Mutating a nanobody against a Nudix hydrolase domain-containing protein

The target is a Nudix hydrolase domain-containing protein: MTMLYKKKVHAYITREKEGVMQLLVFKHRDIREAGIQVPGGTVYEGETLEAAILREVQEESGLRHFCIERFLSDYIIYMKEKKEYQKRHFFHISLLTDVKDTWEHIVSAGEEDKGLVFCYEWIDINKCPELAGKQGEFLHLLEDVYVK

The starting nanobody, numbered sequentially rather than by an antibody scheme, is: QVQLVETGGGLVQPGGSLRLSCTASGFTFSMHDMNWVRQAPGKGLEWLSGIFNGGGYTYYADSVKGRFTISRDNAKNTLYLQMNSLQPDDTAVYFCAKNEYDGPPSRDIDDLDIWGQGTQVTVSS

Backbone model:
Amino acid sequence: MTMLYKKKVHAYITREKEGVMQLLVFKHRDIREAGIQVPGGTVYEGETLEAAILREVQEESGLRHFCIERFLSDYIIYMKEKKEYQKRHFFHISLLTDVKDTWEHIVSAGEEDKGLVFCYEWIDINKCPELAGKQGEFLHLLEDVYVK
Amino acid sequence: QVQLVETGGGLVQPGGSLRLSCTASGFTFSMHDMNWVRQAPGKGLEWLSGIFNGGGYTYYADSVKGRFTISRDNAKNTLYLQMNSLQPDDTAVYFCAKNEYDGPPSRDIDDLDIWGQGTQVTVSS
């Protein structure tokens, strides 16, 4: 039996501000039930995971000056609504230039997300609320980078 | 020291053209989005155009769209504004300025942190 996997990437984008490690999260402006999320999306045919995460962060947030620190981990989940298995790959991302404390971004690409407005903000990673869709599963792996 | 220096202003007849240059120093020019802004006599600042750090995306105020073209040469640390079909109401001091933050396109002059001293453009017969 061959299982169909959709490959997904997700970004934990961090910064340190006034001694506090912060995580970049977003909410949908118009779809409140979507919950708190991190940037991410589908890996295209022939695309590496690294190329996908760089592309998705730019498309969903408008940020262009960041780098991959490392791959964190992955898991497989069954998405009942879509009747599919997803393999979700999580990356730690750092910034190369300064970024605003809040902004809105109109997503410019992607079949399902194009035209949606994402409202970005930073949260203290030690006080992070539950992220939608189990997107917070590997936040604990960032503790090696941030020492209290 | 961080600096932006505009050149290329001057007197031109209506319908004429000018090309402004803005030379950057003291920061990594190719990492930053850049803008042109003007201030007409007795008026406030008017944002005119922006360009992404790589030069691949440009955007314009309606008042100059189709007549002005923003460009950059990252190897020369230089921003340009080609101004065509100039009219008397284009008379102003023209400034280049750097976006403070990474992010989506912005038309908000409050997002600009480093400004040049400006160059005068005068359009008259």

All structures and outcomes here are computational predictions, untested by experiment.

The first mutant changes aspartate 33 to tryptophan in the nanobody's CDR1. In the starting design, which serves as the baseline, Asp33 forms a salt bridge with Arg64 in a loop of the target. The modelled interface deteriorates sharply, and no reliable binding pose emerges. Tryptophan removes a negative charge and adds a bulky ring system, either of which could upset the fit around the arginine.

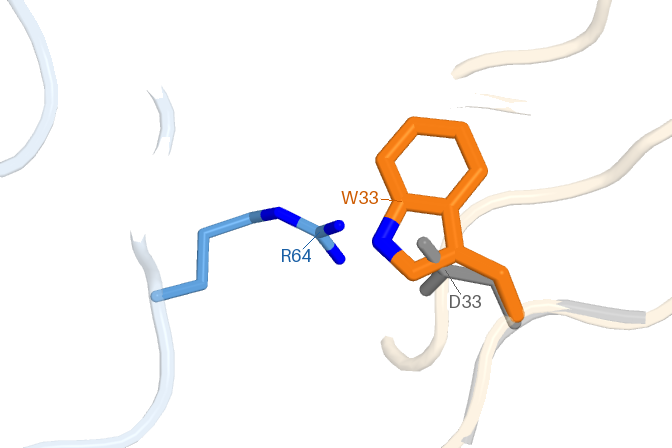
Aspartate 33 to tryptophan, laid onto the baseline pose beside target Arg64, with the old side chain gray, the new one orange and the target blue. Each close-up shows one of several predicted models, with close polar atoms joined by dashes; the text counts only contacts that most of the models share.

In CDR2, the nanobody's Phe52 rests against the same target arginine. Changing phenylalanine 52 to threonine is predicted to be damaging. The mutant cannot be placed on the target with confidence, but a reasonable guess is that short, branched threonine fails to supply the broad, flat surface that an aromatic ring offers an arginine.

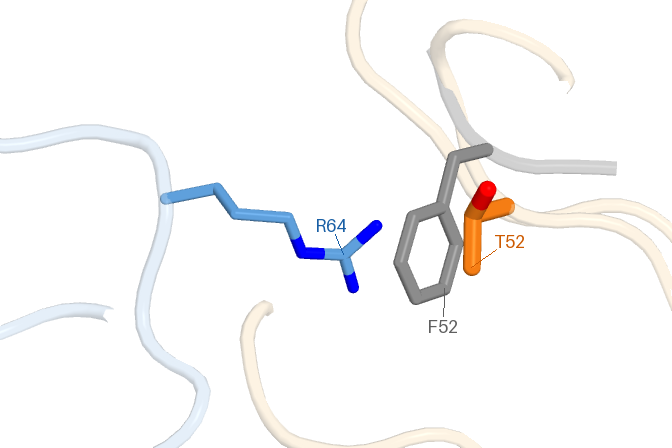
Phenylalanine 52 to threonine, shown with target Arg64.

Next comes glycine 103 to aspartate in CDR3, where the glycine backbone hydrogen bonds to target Arg64. The mutation is predicted to be tolerated, with no real gain, so the baseline keeps glycine. Asp103 lies against target Leu63, Arg64 and His65, forms a salt bridge with Arg64, and hydrogen bonds to the backbones of Arg64, His65 and Lys100. Its nanobody neighbors also gain contacts. However, the nanobody's Met31 loses its hold on target His65, and its Asn53 loses a hydrogen bond to Arg64, so gains and losses may simply cancel.

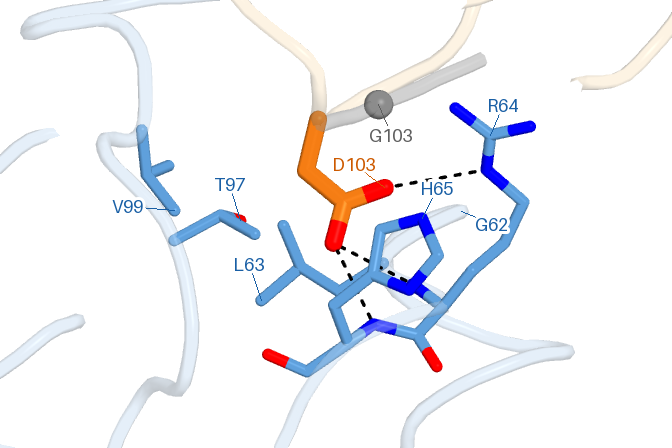
Glycine 103 to aspartate, among target residues including Leu63, Arg64 and His65.

Changing aspartate 33 to phenylalanine puts an aromatic ring in place of the CDR1 salt bridge partner of target Arg64. This is predicted to be highly damaging, and the binding pose becomes uncertain. Phenylalanine is smaller than tryptophan but likewise uncharged, which points toward the missing carboxylate as a shared cause.

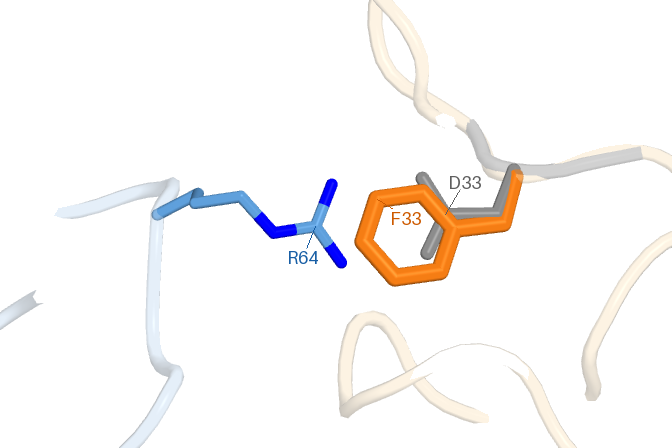
Aspartate 33 to phenylalanine, overlaid on the baseline pose near target Arg64.

The next mutant takes aspartate 102 to isoleucine in CDR3. Asp102 forms a salt bridge with target Arg64, hydrogen bonds to the backbones of Arg64 and His65, and sits against Leu63 and His65, while its own backbone pairs with that of target Asp98. The modelled interface deteriorates severely, leaving no dependable pose. A hydrocarbon side chain can neither pair with a charge nor accept hydrogen bonds, so it probably leaves this polar loop unsatisfied.

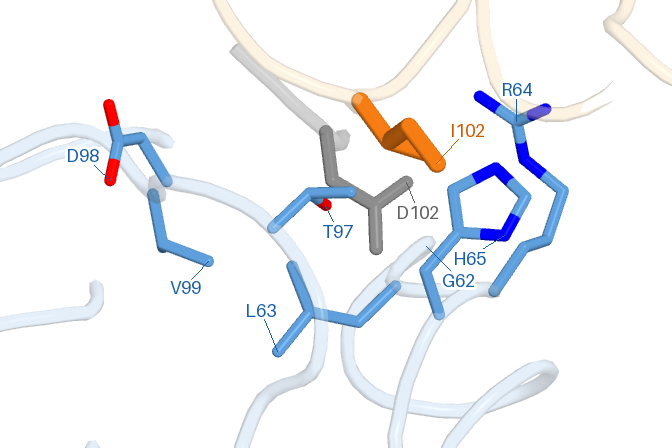
Aspartate 102 to isoleucine, laid onto the baseline pose with target Gly62 to His65 and Thr97 to Val99.

The nanobody's Asn53, in CDR2, hydrogen bonds to target Arg64 and leans on His65. With the mutation of asparagine 53 to serine, the modelled interface improves greatly, and this mutant becomes the baseline. Ser53 hydrogen bonds to His65 instead, and the nanobody's Met31 gains contact with target Leu96 and Thr97. The shorter polar side chain may let the neighboring CDR1 settle closer to the target, spreading the benefit beyond the mutated position.

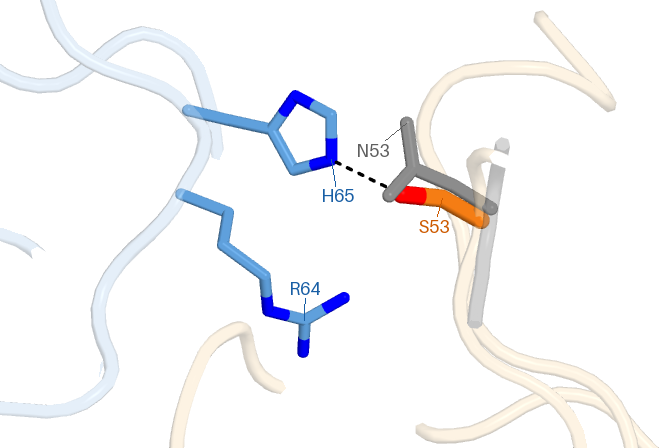
Asparagine 53 to serine, with target Arg64 and His65.

With Ser53 carried forward, aspartate 33 is changed to proline, at the CDR1 position that pairs with the charge of target Arg64. The prediction is that this is very damaging, and no trustworthy pose is found. Proline cannot form the salt bridge, and its ring may also constrain the backbone unfavorably.

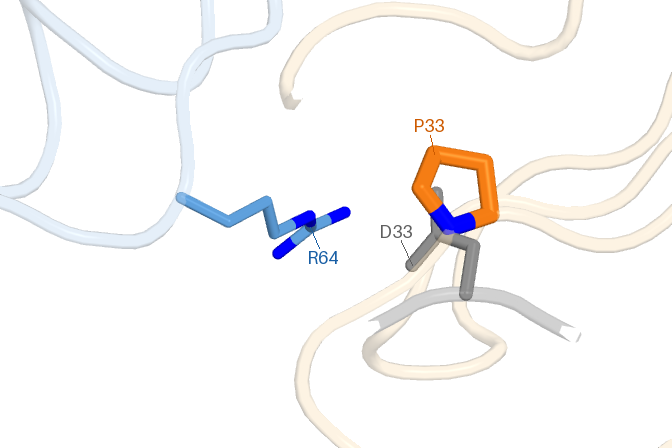
Aspartate 33 to proline, beside target Arg64.

Tyrosine 101 to phenylalanine removes the hydroxyl from a CDR3 ring that lies along target Asp98, Val99 and Lys100. The modelled interface is essentially unchanged, and tyrosine stays in the baseline. Phe101 touches the same residues, suggesting that the ring does the work and the hydroxyl adds little.

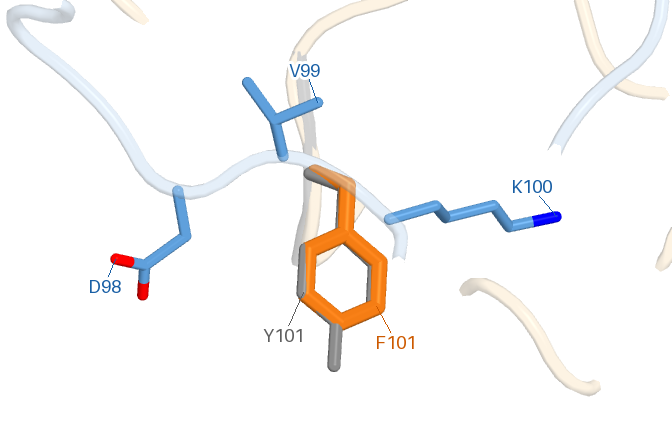
Tyrosine 101 to phenylalanine, with target Asp98, Val99 and Lys100.

In CDR1, Ser30 only grazes target His65. Mutating serine 30 to phenylalanine is predicted to be tolerated but brings no advantage, and it is not kept. Despite its size, Phe30 makes the same glancing contact, probably because this position lies at the rim of the interface with room to spare.

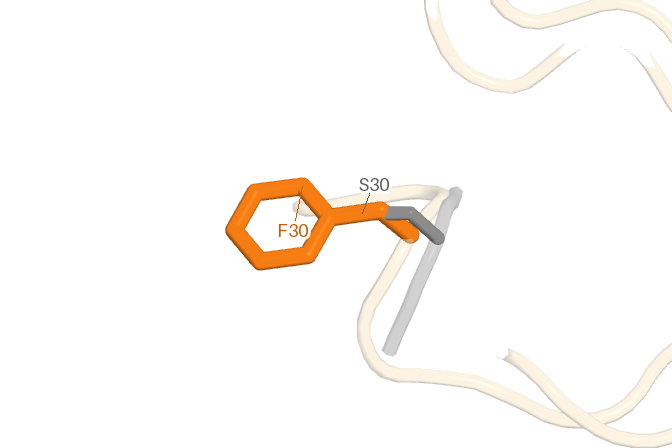
Serine 30 to phenylalanine, with no target residue near enough to draw.

Aspartate 102 to serine places a small polar group at the CDR3 position that engages both the charge of target Arg64 and the backbone of Arg64 and His65. A large deterioration of the modelled interface follows, and the nanobody has no well-defined placement. Polarity alone seems insufficient, since a hydroxyl has neither the reach nor the charge of the aspartate.

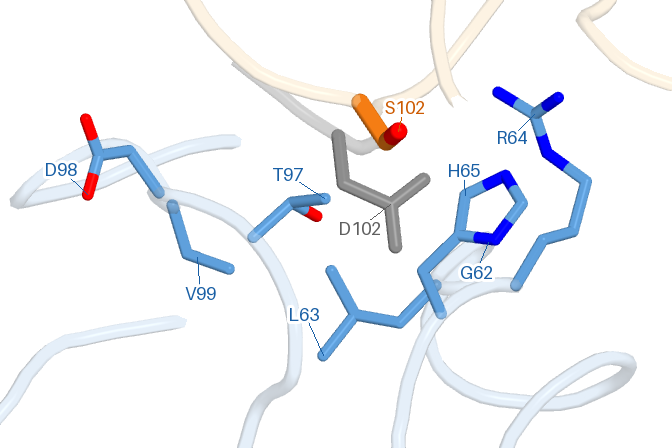
Aspartate 102 to serine, overlaid on the baseline pose among target residues including Arg64, His65 and Asp98.

Another mutant changes aspartate 33 to methionine, giving CDR1 a flexible side chain where it had a salt bridge to target Arg64. It is predicted to be severely damaging and yields no convincing pose. Aromatic, rigid and flexible replacements all fare badly here, so the loss of the acidic group is the simplest explanation.

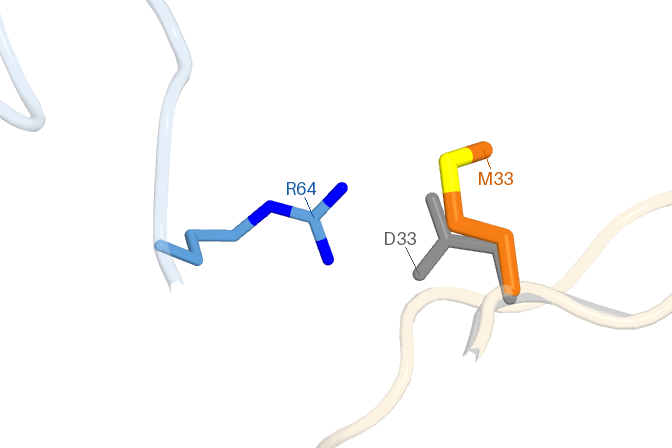
Aspartate 33 to methionine, laid onto the baseline pose next to target Arg64.

Phenylalanine 52 to glutamine exchanges the CDR2 ring that rests on target Arg64 for an amide. The modelled interface deteriorates. Gln52 still touches the arginine, and the nanobody's Ser53 even gains a hydrogen bond to it. Taken with the threonine result, this suggests that the aromatic face is worth more here than an added polar contact.

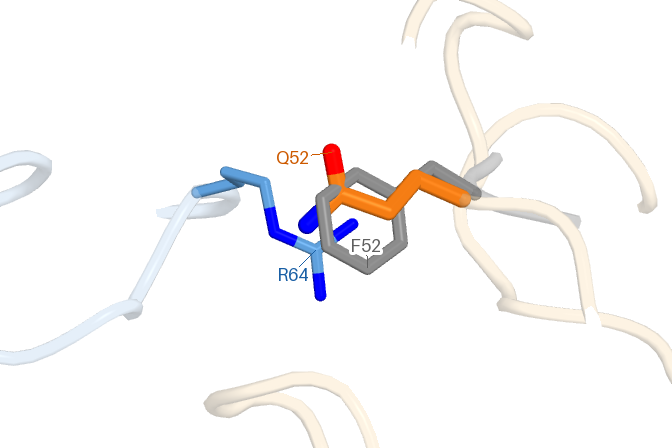
Phenylalanine 52 to glutamine, shown with target Arg64.

The nanobody's Pro104, in CDR3, nestles against target Gly62 and the target strand residues Trp103 and His105. Changing proline 104 to valine is predicted to be strongly damaging, with the position of the nanobody left in doubt. Valine is also small and nonpolar, so what matters is probably the shape of the proline ring or the restraint it puts on the loop.

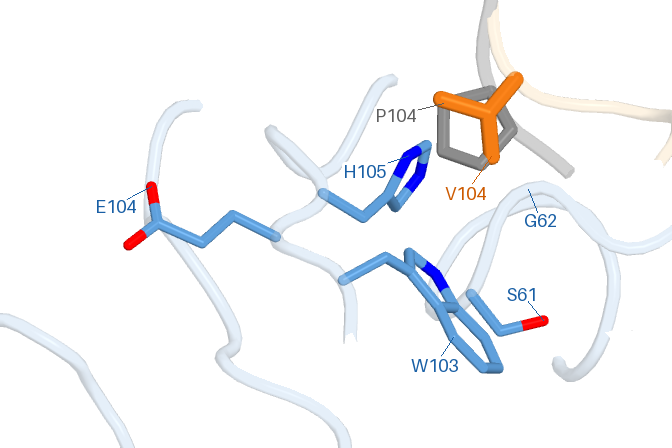
Proline 104 to valine, overlaid on the baseline pose with target residues including Gly62, Trp103 and His105.

Methionine 31 to leucine alters a CDR1 residue that touches target His65, Leu96 and Thr97 and hydrogen bonds to His65 through its backbone. Here the modelled interface deteriorates. Leu31 keeps the hydrogen bond and the contacts with His65 and Thr97 but no longer reaches Leu96. The longer, unbranched methionine appears better able to span this patch.

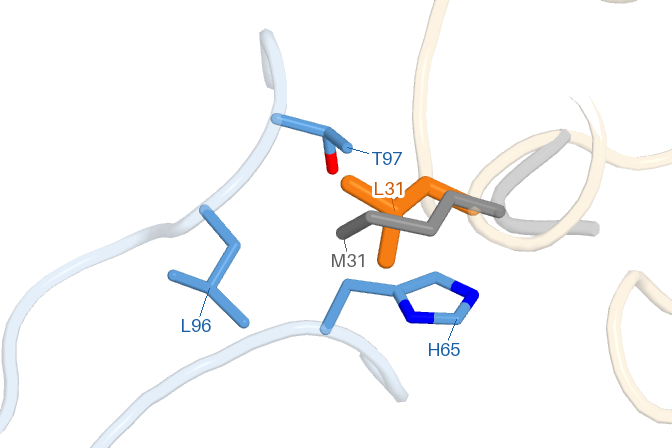
Methionine 31 to leucine, with target His65, Leu96 and Thr97.

The nanobody's Glu100, in CDR3, makes only faint contact with target Asp98. Mutating glutamate 100 to glutamine is predicted to be advantageous, and it joins Ser53 in the baseline. Gln100 touches Asp98 just as lightly, so the contacts do not explain the gain. One possibility is that the neutral amide relieves repulsion between two nearby negative charges.

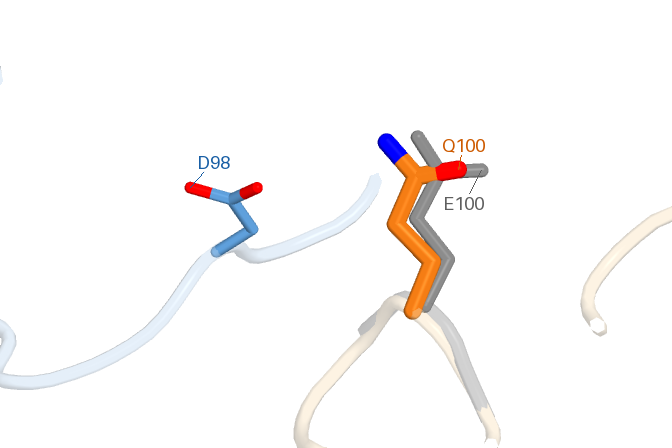
Glutamate 100 to glutamine, near target Asp98.

On this baseline, aspartate 102 is changed to tyrosine. The CDR3 aspartate sits against target Leu63, Arg64 and His65, with its salt bridge and hydrogen bonds in place. The modelled interface deteriorates drastically, and no pose can be trusted. A large neutral ring is probably unable to fit where the compact carboxylate meets the target backbone.

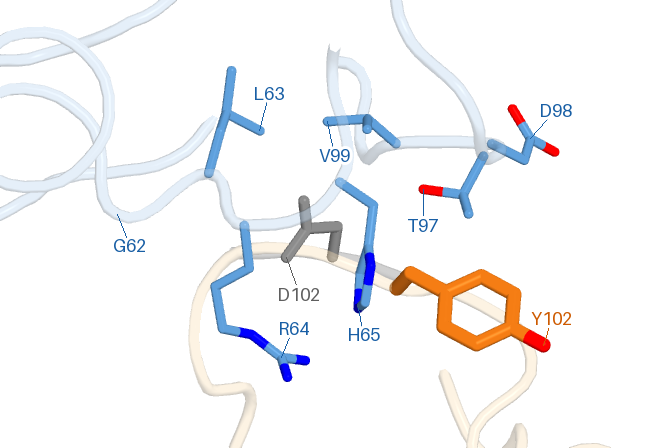
Aspartate 102 to tyrosine, with target Gly62 to His65 and Thr97 to Val99.

Tyrosine 101 to isoleucine puts a branched aliphatic side chain where the CDR3 ring covers target Asp98, Val99 and Lys100. This mutation is predicted to be very damaging, and the arrangement of the complex becomes unclear. Because phenylalanine is tolerated here, the position seems to need a flat aromatic ring rather than just any hydrophobic group.

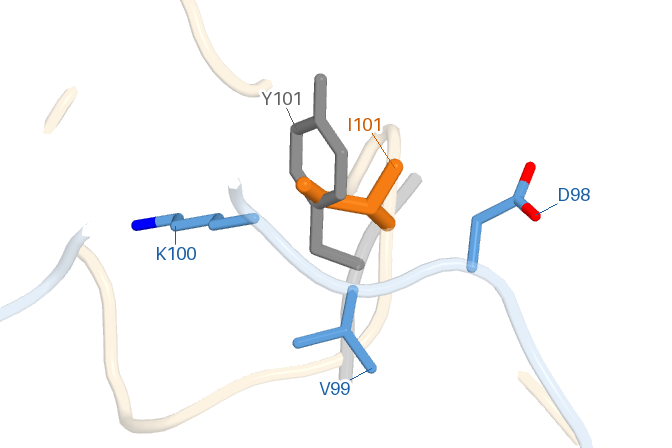
Tyrosine 101 to isoleucine, alongside target Asp98, Val99 and Lys100.

Aspartate 102 to glutamate adds one carbon to the CDR3 side chain that pairs with target Arg64 and hydrogen bonds to the backbone of Arg64 and His65. The modelled interface deteriorates greatly. Glu102 still bonds to the backbones of target Arg64 and Asp98 and gains a hydrogen bond to Thr97, but it loses the salt bridge and its contacts with His65. The nanobody's Met31 also loses its hydrogen bond to target His65, and its Pro104 parts from target His105. The charge apparently has to sit at just the distance that aspartate provides.

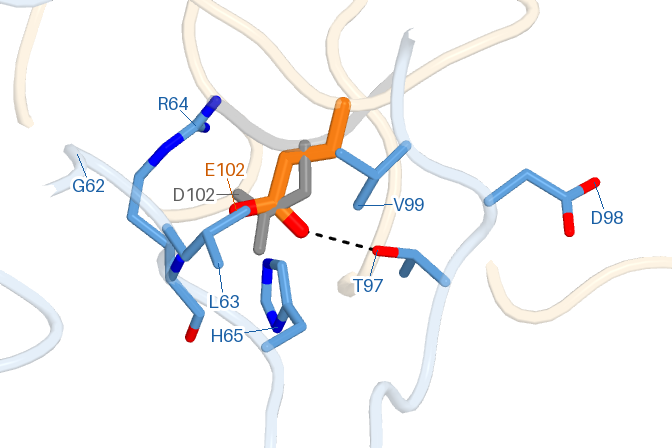
Aspartate 102 to glutamate, among target residues including Leu63, Arg64, His65 and Thr97.

The best design overall carries asparagine 53 to serine and glutamate 100 to glutamine. Its interface is modelled with confidence and is greatly improved over that of the starting nanobody.

Its sequence is: QVQLVETGGGLVQPGGSLRLSCTASGFTFSMHDMNWVRQAPGKGLEWLSGIFSGGGYTYYADSVKGRFTISRDNAKNTLYLQMNSLQPDDTAVYFCAKNQYDGPPSRDIDDLDIWGQGTQVTVSS

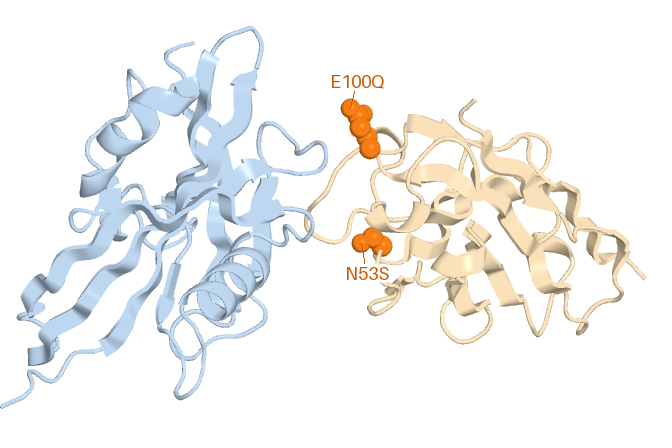
The whole final complex, with the target pale blue, the nanobody pale orange and the mutated Ser53 and Gln100 side chains as orange spheres.

The predictions favor a binder built around the target's Arg64 and His65. The arginine is held by the nanobody's Asp33 and Asp102 through salt bridges, with the ring of Phe52 resting against it. Position 102 appears to need the length of aspartate as well as its charge. At target His65, the preferred partners are a small hydrogen-bonding serine at nanobody position 53 and a methionine at 31 that also reaches target Leu96 and Thr97.

Elsewhere in CDR3, the predictions favor an aromatic ring at 101 along target Asp98 to Lys100, proline at 104 against target Trp103 and His105, and neutral glutamine over glutamate at 100. The nanobody's Asp111 forms a salt bridge with target Lys100, though no mutant tests its importance. Phenylalanine at nanobody position 30 and aspartate at 103 are tolerated without benefit. The changes to avoid are replacing Asp33 or Asp102, removing the rings at 52, 101 or 104, and shortening the reach of Met31.